The target is a DUF6974 domain-containing protein from Pseudomonadota. Its site is largely helical and draws on two stretches of the chain, with aromatic and aliphatic side chains lying among lysines and a few uncharged polar residues.

Target sequence: MSDIFTSVVLVTFPSEVQYDNWLTKFKTFYNKKAIEFLSENGQISQRASRVWGDDVIRITIIWTYRDYDAYERCQKFHSQWGKVGGKYIAKASGYRGYEVWSDLDVISQG

Starting binder, a nanobody: EVQLVESGGGLVQAGGSLRLSCVASGIKFTSGFAAWYRQPPGNERDWVATIDEEDTYYADSVKGRFTVSRDNAKNTLYLQMNSLEPEDTATYYCWDHNNVIWGQGTLVTVSS

Structure prediction before any mutation:
Amino acid sequence: MSDIFTSVVLVTFPSEVQYDNWLTKFKTFYNKKAIEFLSENGQISQRASRVWGDDVIRITIIWTYRDYDAYERCQKFHSQWGKVGGKYIAKASGYRGYEVWSDLDVISQG
Amino acid sequence: EVQLVESGGGLVQAGGSLRLSCVASGIKFTSGFAAWYRQPPGNERDWVATIDEEDTYYADSVKGRFTVSRDNAKNTLYLQMNSLEPEDTATYYCWDHNNVIWGQGTLVTVSS
């Protein structure tokens, strides 16, 4: 088992217009300095993907952190995004846990 | 050297108004996200309002009473506070998201 901590949020939007507005502001909010700050506080990655095959407009956002303490430090920053992004969304569901396997474990066995 | 300096706080009676200013130096406020937070005595820092180039966002407790704005020429963020209530008593902080920095705060006291 690793200390790597993962957070996954599923965001559902009421319309394509609200999704487009949200995404534009998300990209502006998570600028280079923001990402550098998060990395310094232990965030490893942040990725957002549009969900395929749904009648519902939806994305997944996946974060990984060095450990739980890094997750907590970074949450103060991410909550600021919530104050802006929340205006545009219909629903969000979150799931969190420790990483139990990574392909990097296999690659490093060479 | 990068600084945010808040001013305009003070003592005001309930129902009164104040305008807070946050002047930036060493950076430009002219785009992106900036915000006001407040910390009531003995409590956590609470979000008040956020501004970006197109929109403003407000906590429910201040909607209709507070207005956030930005003056690019003066490199200044403002918070106009009307119809002040004793519950608005707090130290108010300016936040510049683009550069990930806080100001030092300005105290607002609202008396009944």

Residues are numbered sequentially along each chain, without an antibody scheme. All structures and outcomes here are computed predictions, untested by experiment.

At the start, binder F33 in CDR1 lies against target K25, T28, F29 and V84. CDR2 pairs D52, E54 and D55 with target K25 and sets Y57 against target V84, K87 and Y88. CDR3 reaches target F29, K33, F37, F77 and Q80.

## Round 1: CDR2 and CDR3

Y57→N/V100→Q is predicted to weaken binding greatly. Besides its packing, binder Y57 hydrogen-bonds to target K25 and Y88, while binder V100 rests on target F37 and F77. Polar amides probably cover these surfaces poorly, but the variant cannot be placed reliably, and neither edit can be blamed alone.

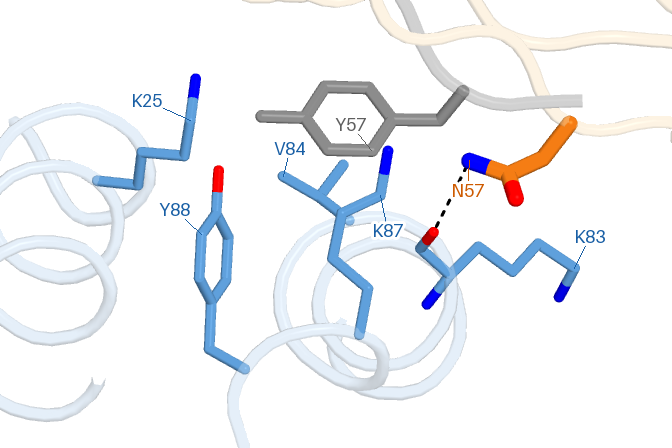
Binder Y57→N near target K25, V84, K87 and Y88, with the old side chain gray, the new one orange and target residues blue. Each close-up shows one of several predicted models, with close polar atoms joined by dashes; the discussion ignores those that don't recur across predictions.

## Round 2: CDR1

A34→L is predicted to strengthen binding and is carried forward. Neither side chain makes steady contact with the target. Elsewhere, binder H97 gains a hydrogen bond to target Q80, and binder N98 bonds to the backbone of target T28 and meets target N31, while binder Y57 loses its bond to target K25. The effect appears indirect, perhaps because leucine adjusts the packing beneath the loops.

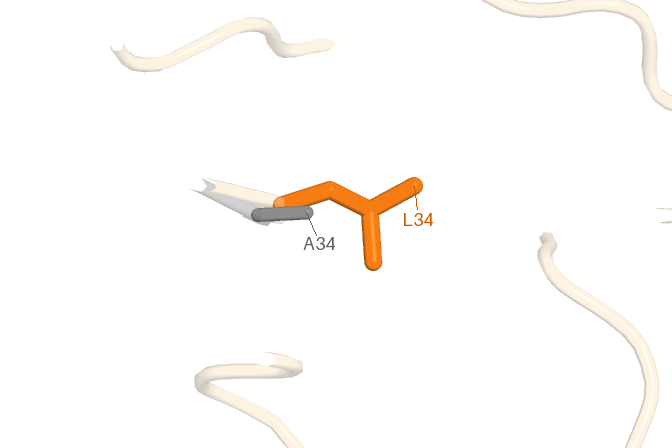
Binder A34→L, with no target residue near enough to draw.

## Round 3: CDR1

With F33→Y, predicted binding weakens relative to the best design so far. The ring stays against target T28, F29 and V84, and tyrosine adds hydrogen bonds to T28 and the K25 backbone. However, it no longer packs against K25, and binder N98 loses its T28 bond and its packing against target N31. Accommodating the hydroxyl may cost more than its bonds return.

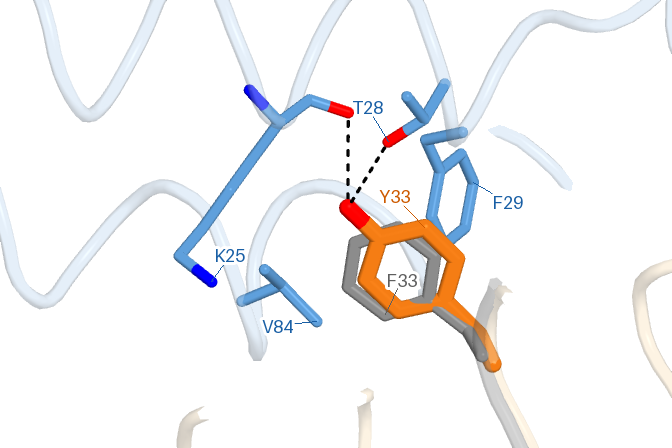
Binder F33→Y among target K25, T28, F29 and V84.

## Round 4: CDR3

H97→Y is predicted to weaken binding sharply. Tyrosine still touches target F29 and bonds to target Q80, but lacks histidine's hydrogen bond to the F29 backbone and its contact with target F77. The larger ring probably fits this space poorly.

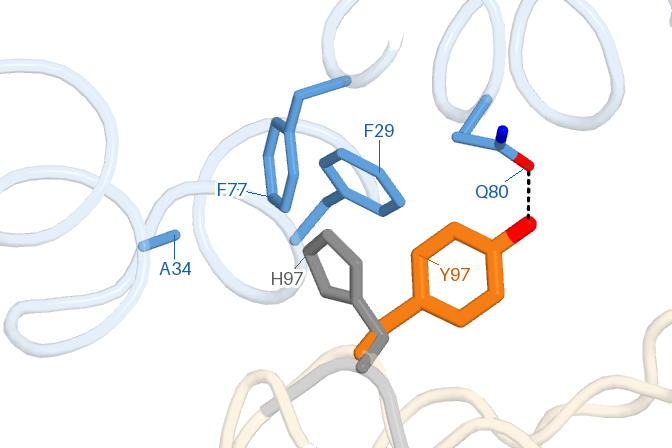
Binder H97→Y beside target F29, F77 and Q80.

## Round 5: CDR2 and CDR3

Much weaker binding is predicted for T50→K/N98→A. Binder T50 grazes target V84, and binder N98 hydrogen-bonds to target T28 and N31. The variant has no dependable placement. A long, positive side chain may be unwelcome beside a valine on a lysine-rich surface, though its effect cannot be separated from the loss of the amide.

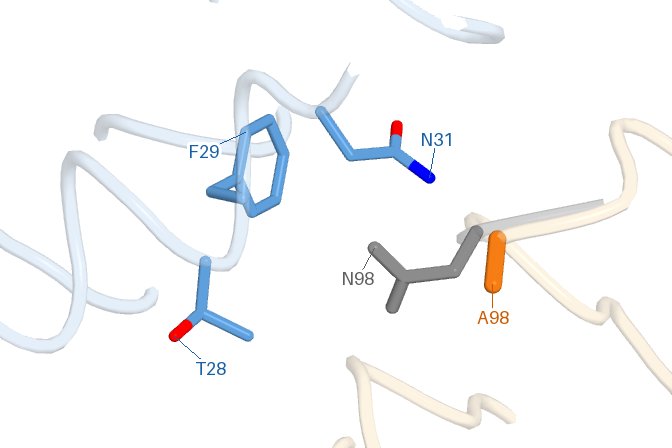
Binder N98→A, laid onto the earlier design's pose, near target T28, F29 and N31.

## Round 6: CDR2

D52→P/Y57→K is predicted to weaken binding severely. The edits remove the carboxylate that pairs with target K25 and the ring that covers target V84 and K87, and the resulting complex is uncertain. Proline may distort the loop, while the new lysine may repel those of the target.

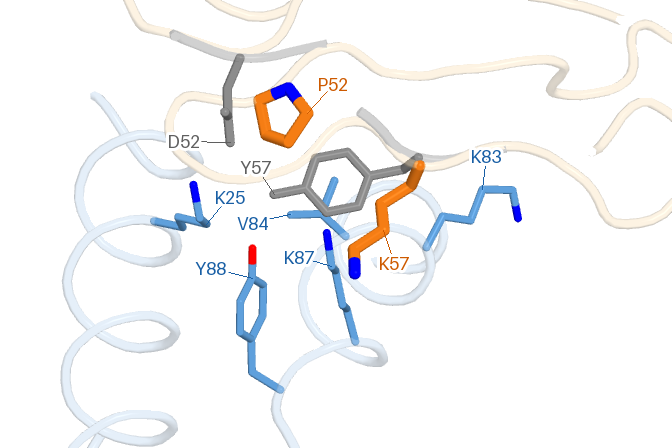
Binder D52→P/Y57→K, laid onto the earlier design's pose, near target K25, V84 and K87.

## Round 7: CDR2

For T50→I/Y57→H, predicted binding is far weaker. Isoleucine meets target Q80 and V84, where threonine only brushes V84. Histidine keeps tyrosine's V84 contact but loses target K87 and the bond to target Y88, and contacts from binder F33, H97 and N98 also lapse. The extra packing at position 50 seems insufficient to offset these losses.

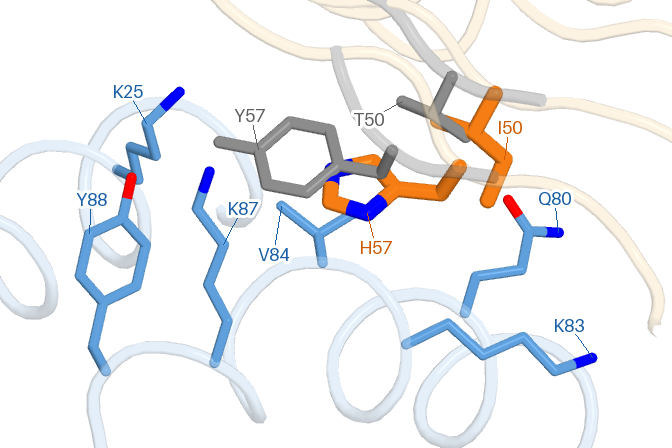
Binder T50→I/Y57→H with target Q80, V84, K87 and Y88.

## Round 8: CDR3

W95→T/V100→L is predicted to weaken binding greatly. Binder W95 hydrogen-bonds to target Q80, whereas the short threonine makes no lasting contact, and binder Y37 and H97 lose Q80 too. Leucine touches target K33 and F37, as valine does in the best design so far. The losses around Q80 suggest that the indole helps organize this region, although it is not tested alone.

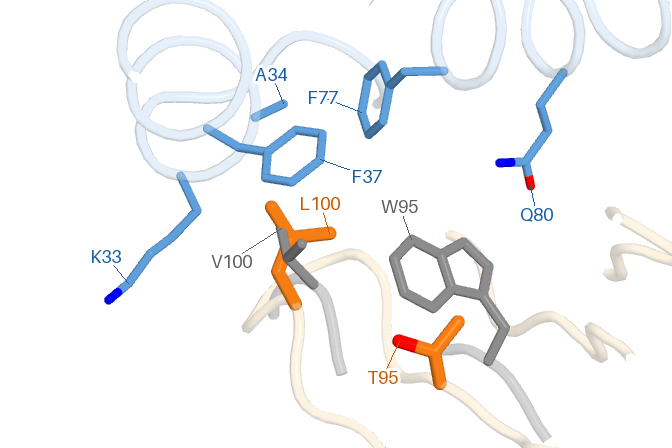
Binder W95→T/V100→L with target K33, F37, F77 and Q80.

## Round 9: CDR2 and CDR3

D55→T/N98→Y weakens predicted binding. Binder D55 forms salt bridges with target K25 and K87 and a hydrogen bond with target Y88, all of which neutral threonine merely skims. Binder Y98 keeps contact with target N31 but lacks asparagine's bond to the target T28 backbone. Either loss could contribute.

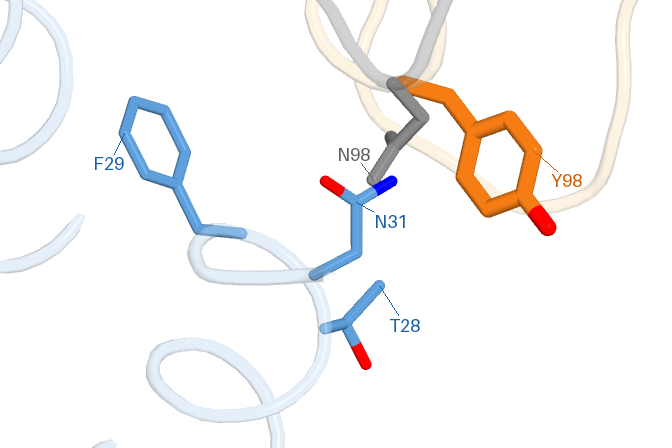
Binder N98→Y near target T28, F29 and N31.

## Round 10: CDR2

On its own, Y57→A is predicted to weaken binding drastically. A methyl group replaces the ring that lies across target V84 and K87 and the hydroxyl that can bond to target Y88, and no reliable binding geometry emerges. This isolates the tyrosine's importance, without separating ring from hydroxyl.

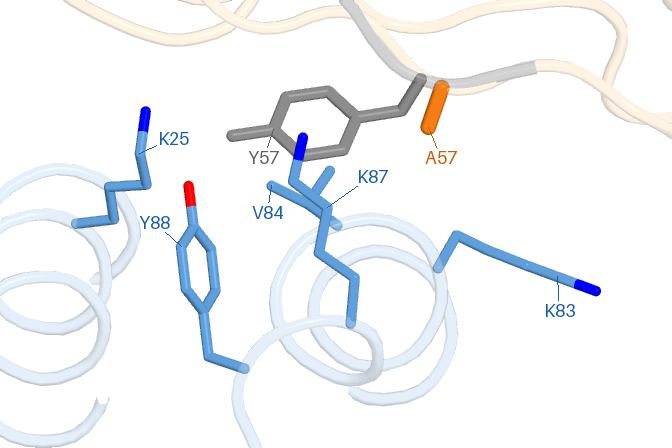
Binder Y57→A facing target V84, K87 and Y88.

## Round 11: CDR1

F33→P leaves predicted binding much weaker. Proline retains target F29 and V84 but not K25 or T28. Binder E54 and D55 lose their salt bridges to K25, while binder E44 gains one with target K76, and binder W47 and T50 reach target Q80. This pattern suggests that the nanobody shifts when the aromatic ring gives way to proline.

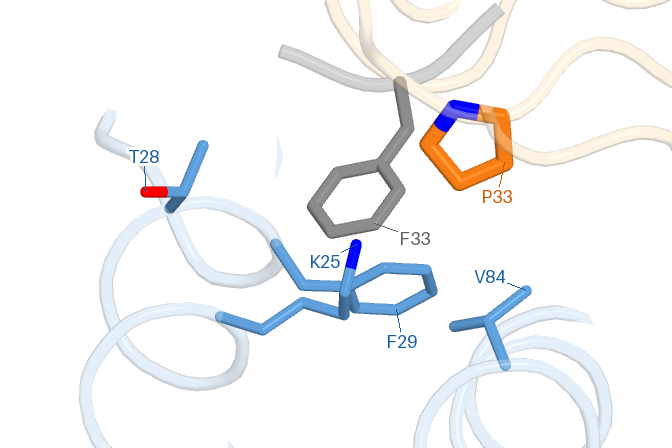
Binder F33→P among target K25, T28, F29 and V84.

## Round 12: CDR3

H97→N/V100→L is predicted to strengthen binding, and both edits join A34→L in the best design so far. Asparagine keeps only the packing against target F29, giving up histidine's hydrogen bonds and its contact with target F77. Leucine now reaches F77 as well as target K33 and F37.

Binder T56 gains a backbone hydrogen bond to target K87, while binder W95 and N98 lose their bonds to target Q80 and T28, respectively. The smaller residue at 97 may let leucine cover more nonpolar surface, but the gain belongs to the pair.

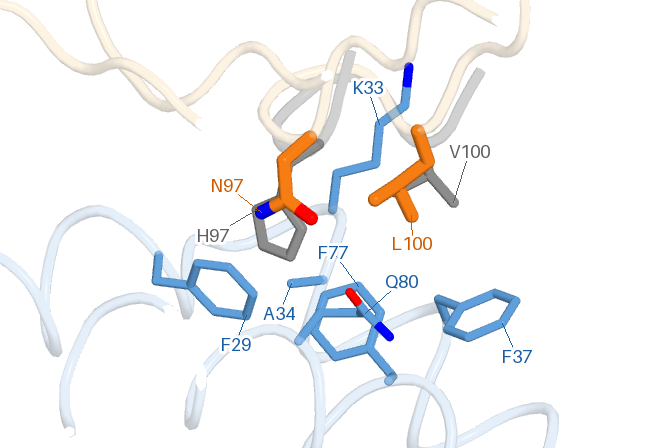
Binder H97→N/V100→L with target F29, K33, F37 and F77.

## Round 13: CDR3

N98→S is predicted to leave binding essentially unchanged and is not kept. Serine preserves the bond from the binder backbone to target N31 but loses the side-chain bond, and binder Y37 parts from target Q80. Those lost contacts appear to matter little here.

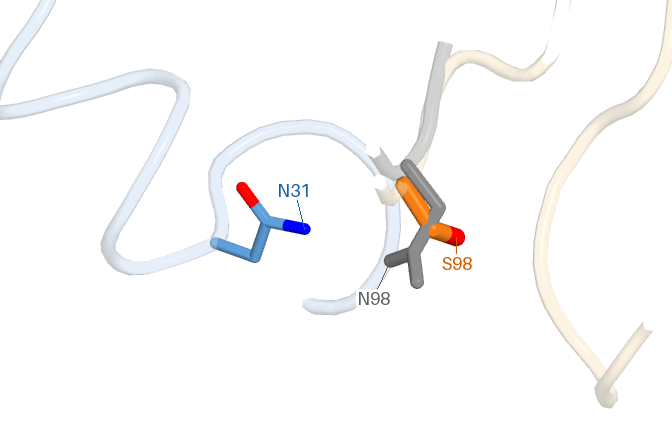
Binder N98→S beside target N31.

## Round 14: CDR1 and CDR2

F33→N/T56→W is predicted to weaken binding severely. A small amide replaces the ring against target F29 and V84, and a bulky indole arrives where the binder backbone bonds to target K87. Either could be disruptive, but the variant's placement is too uncertain to tell.

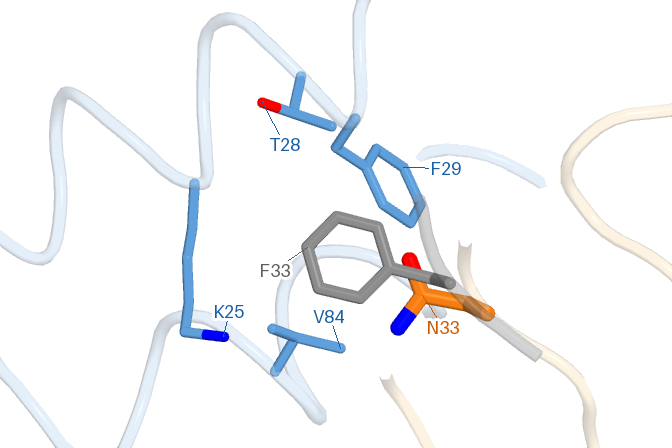
Binder F33→N near target K25, T28, F29 and V84.

## Round 15: CDR2

Predicted binding weakens greatly with D52→E/Y57→V. Glutamate preserves the salt bridge to target K25, although binder E54 loses its own. Valine touches only target V84, giving up tyrosine's contacts with target K87 and Y88. Nonpolar character without the ring's reach seems inadequate, though the longer acid may share responsibility.

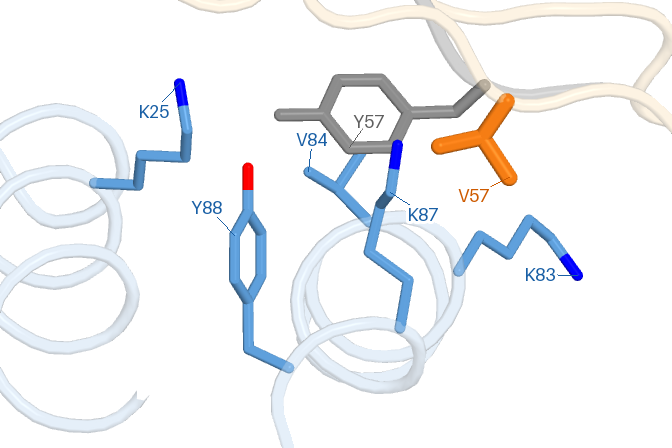
Binder Y57→V facing target V84, K87 and Y88.

## Round 16: CDR2 and CDR3

E54→T/N98→Q is predicted to strengthen binding, and both edits are kept. Threonine exchanges a salt bridge with target K25 for a hydrogen bond. With binder D52 and D55 already paired to that lysine, a third acid may be dispensable. The longer glutamine bonds to the backbone of target T28 in place of asparagine's side-chain bond to target N31, while its own backbone still holds N31. Neither edit is tested alone.

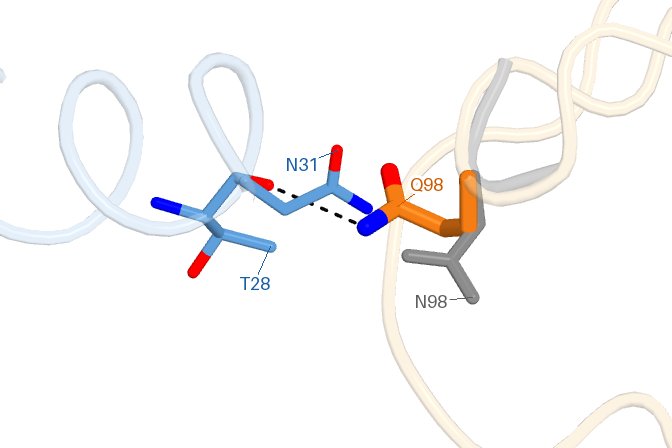
Binder N98→Q beside target T28 and N31.

## Round 17: CDR1 and CDR2

F33→N/Y57→I is predicted to weaken binding sharply. It removes both rings that meet target V84, along with tyrosine's hydrogen bonds to target K25 and Y88. No trustworthy complex results, consistent with a need for aromatic coverage here.

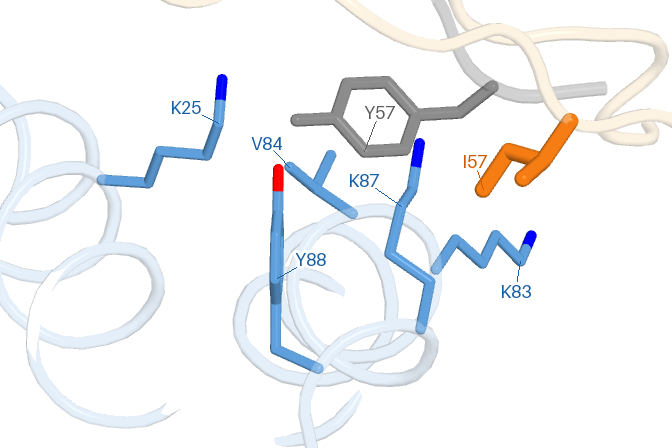
Binder Y57→I near target K25, V84, K87 and Y88.

## The final design

The overall best design comes from round 16 and carries A34→L/E54→T/H97→N/N98→Q/V100→L. Its interface is modelled with confidence, and it is predicted to bind far more strongly than the start.

Final sequence: EVQLVESGGGLVQAGGSLRLSCVASGIKFTSGFLAWYRQPPGNERDWVATIDETDTYYADSVKGRFTVSRDNAKNTLYLQMNSLEPEDTATYYCWDNQNLIWGQGTLVTVSS

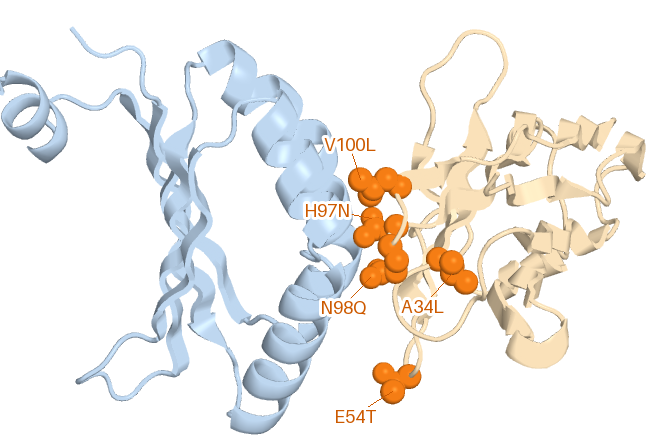
The final complex, with the target pale blue, the binder pale orange and side chains that differ from the start as orange spheres.

## What the target wants

The predictions favor two aromatic anchors on the binder: F33 against target K25, T28, F29 and V84, and Y57 across target V84, K87 and Y88. Every variant that replaces either fares worse, even with tyrosine at 33. Beside them, the favored design offers target K25 two acids, D52 and D55, and a neutral hydrogen-bonding partner, T54.

In CDR3, the predictions favor keeping W95 near target Q80 and pairing a compact N97 with a nonpolar L100 that reaches target F37 and F77. Binder position 98 tolerates serine in place of asparagine, and glutamine there is favored together with T54. Binder L34 helps without steadily touching the target.

The clearest things to avoid are shrinking the anchors and placing tyrosine at binder position 97. Lysine in CDR2 and the loss of D52, D55 or W95 also look unfavorable, though only paired edits support this. Added hydrogen bonds are no guarantee of stronger predicted binding when the surrounding contacts suffer.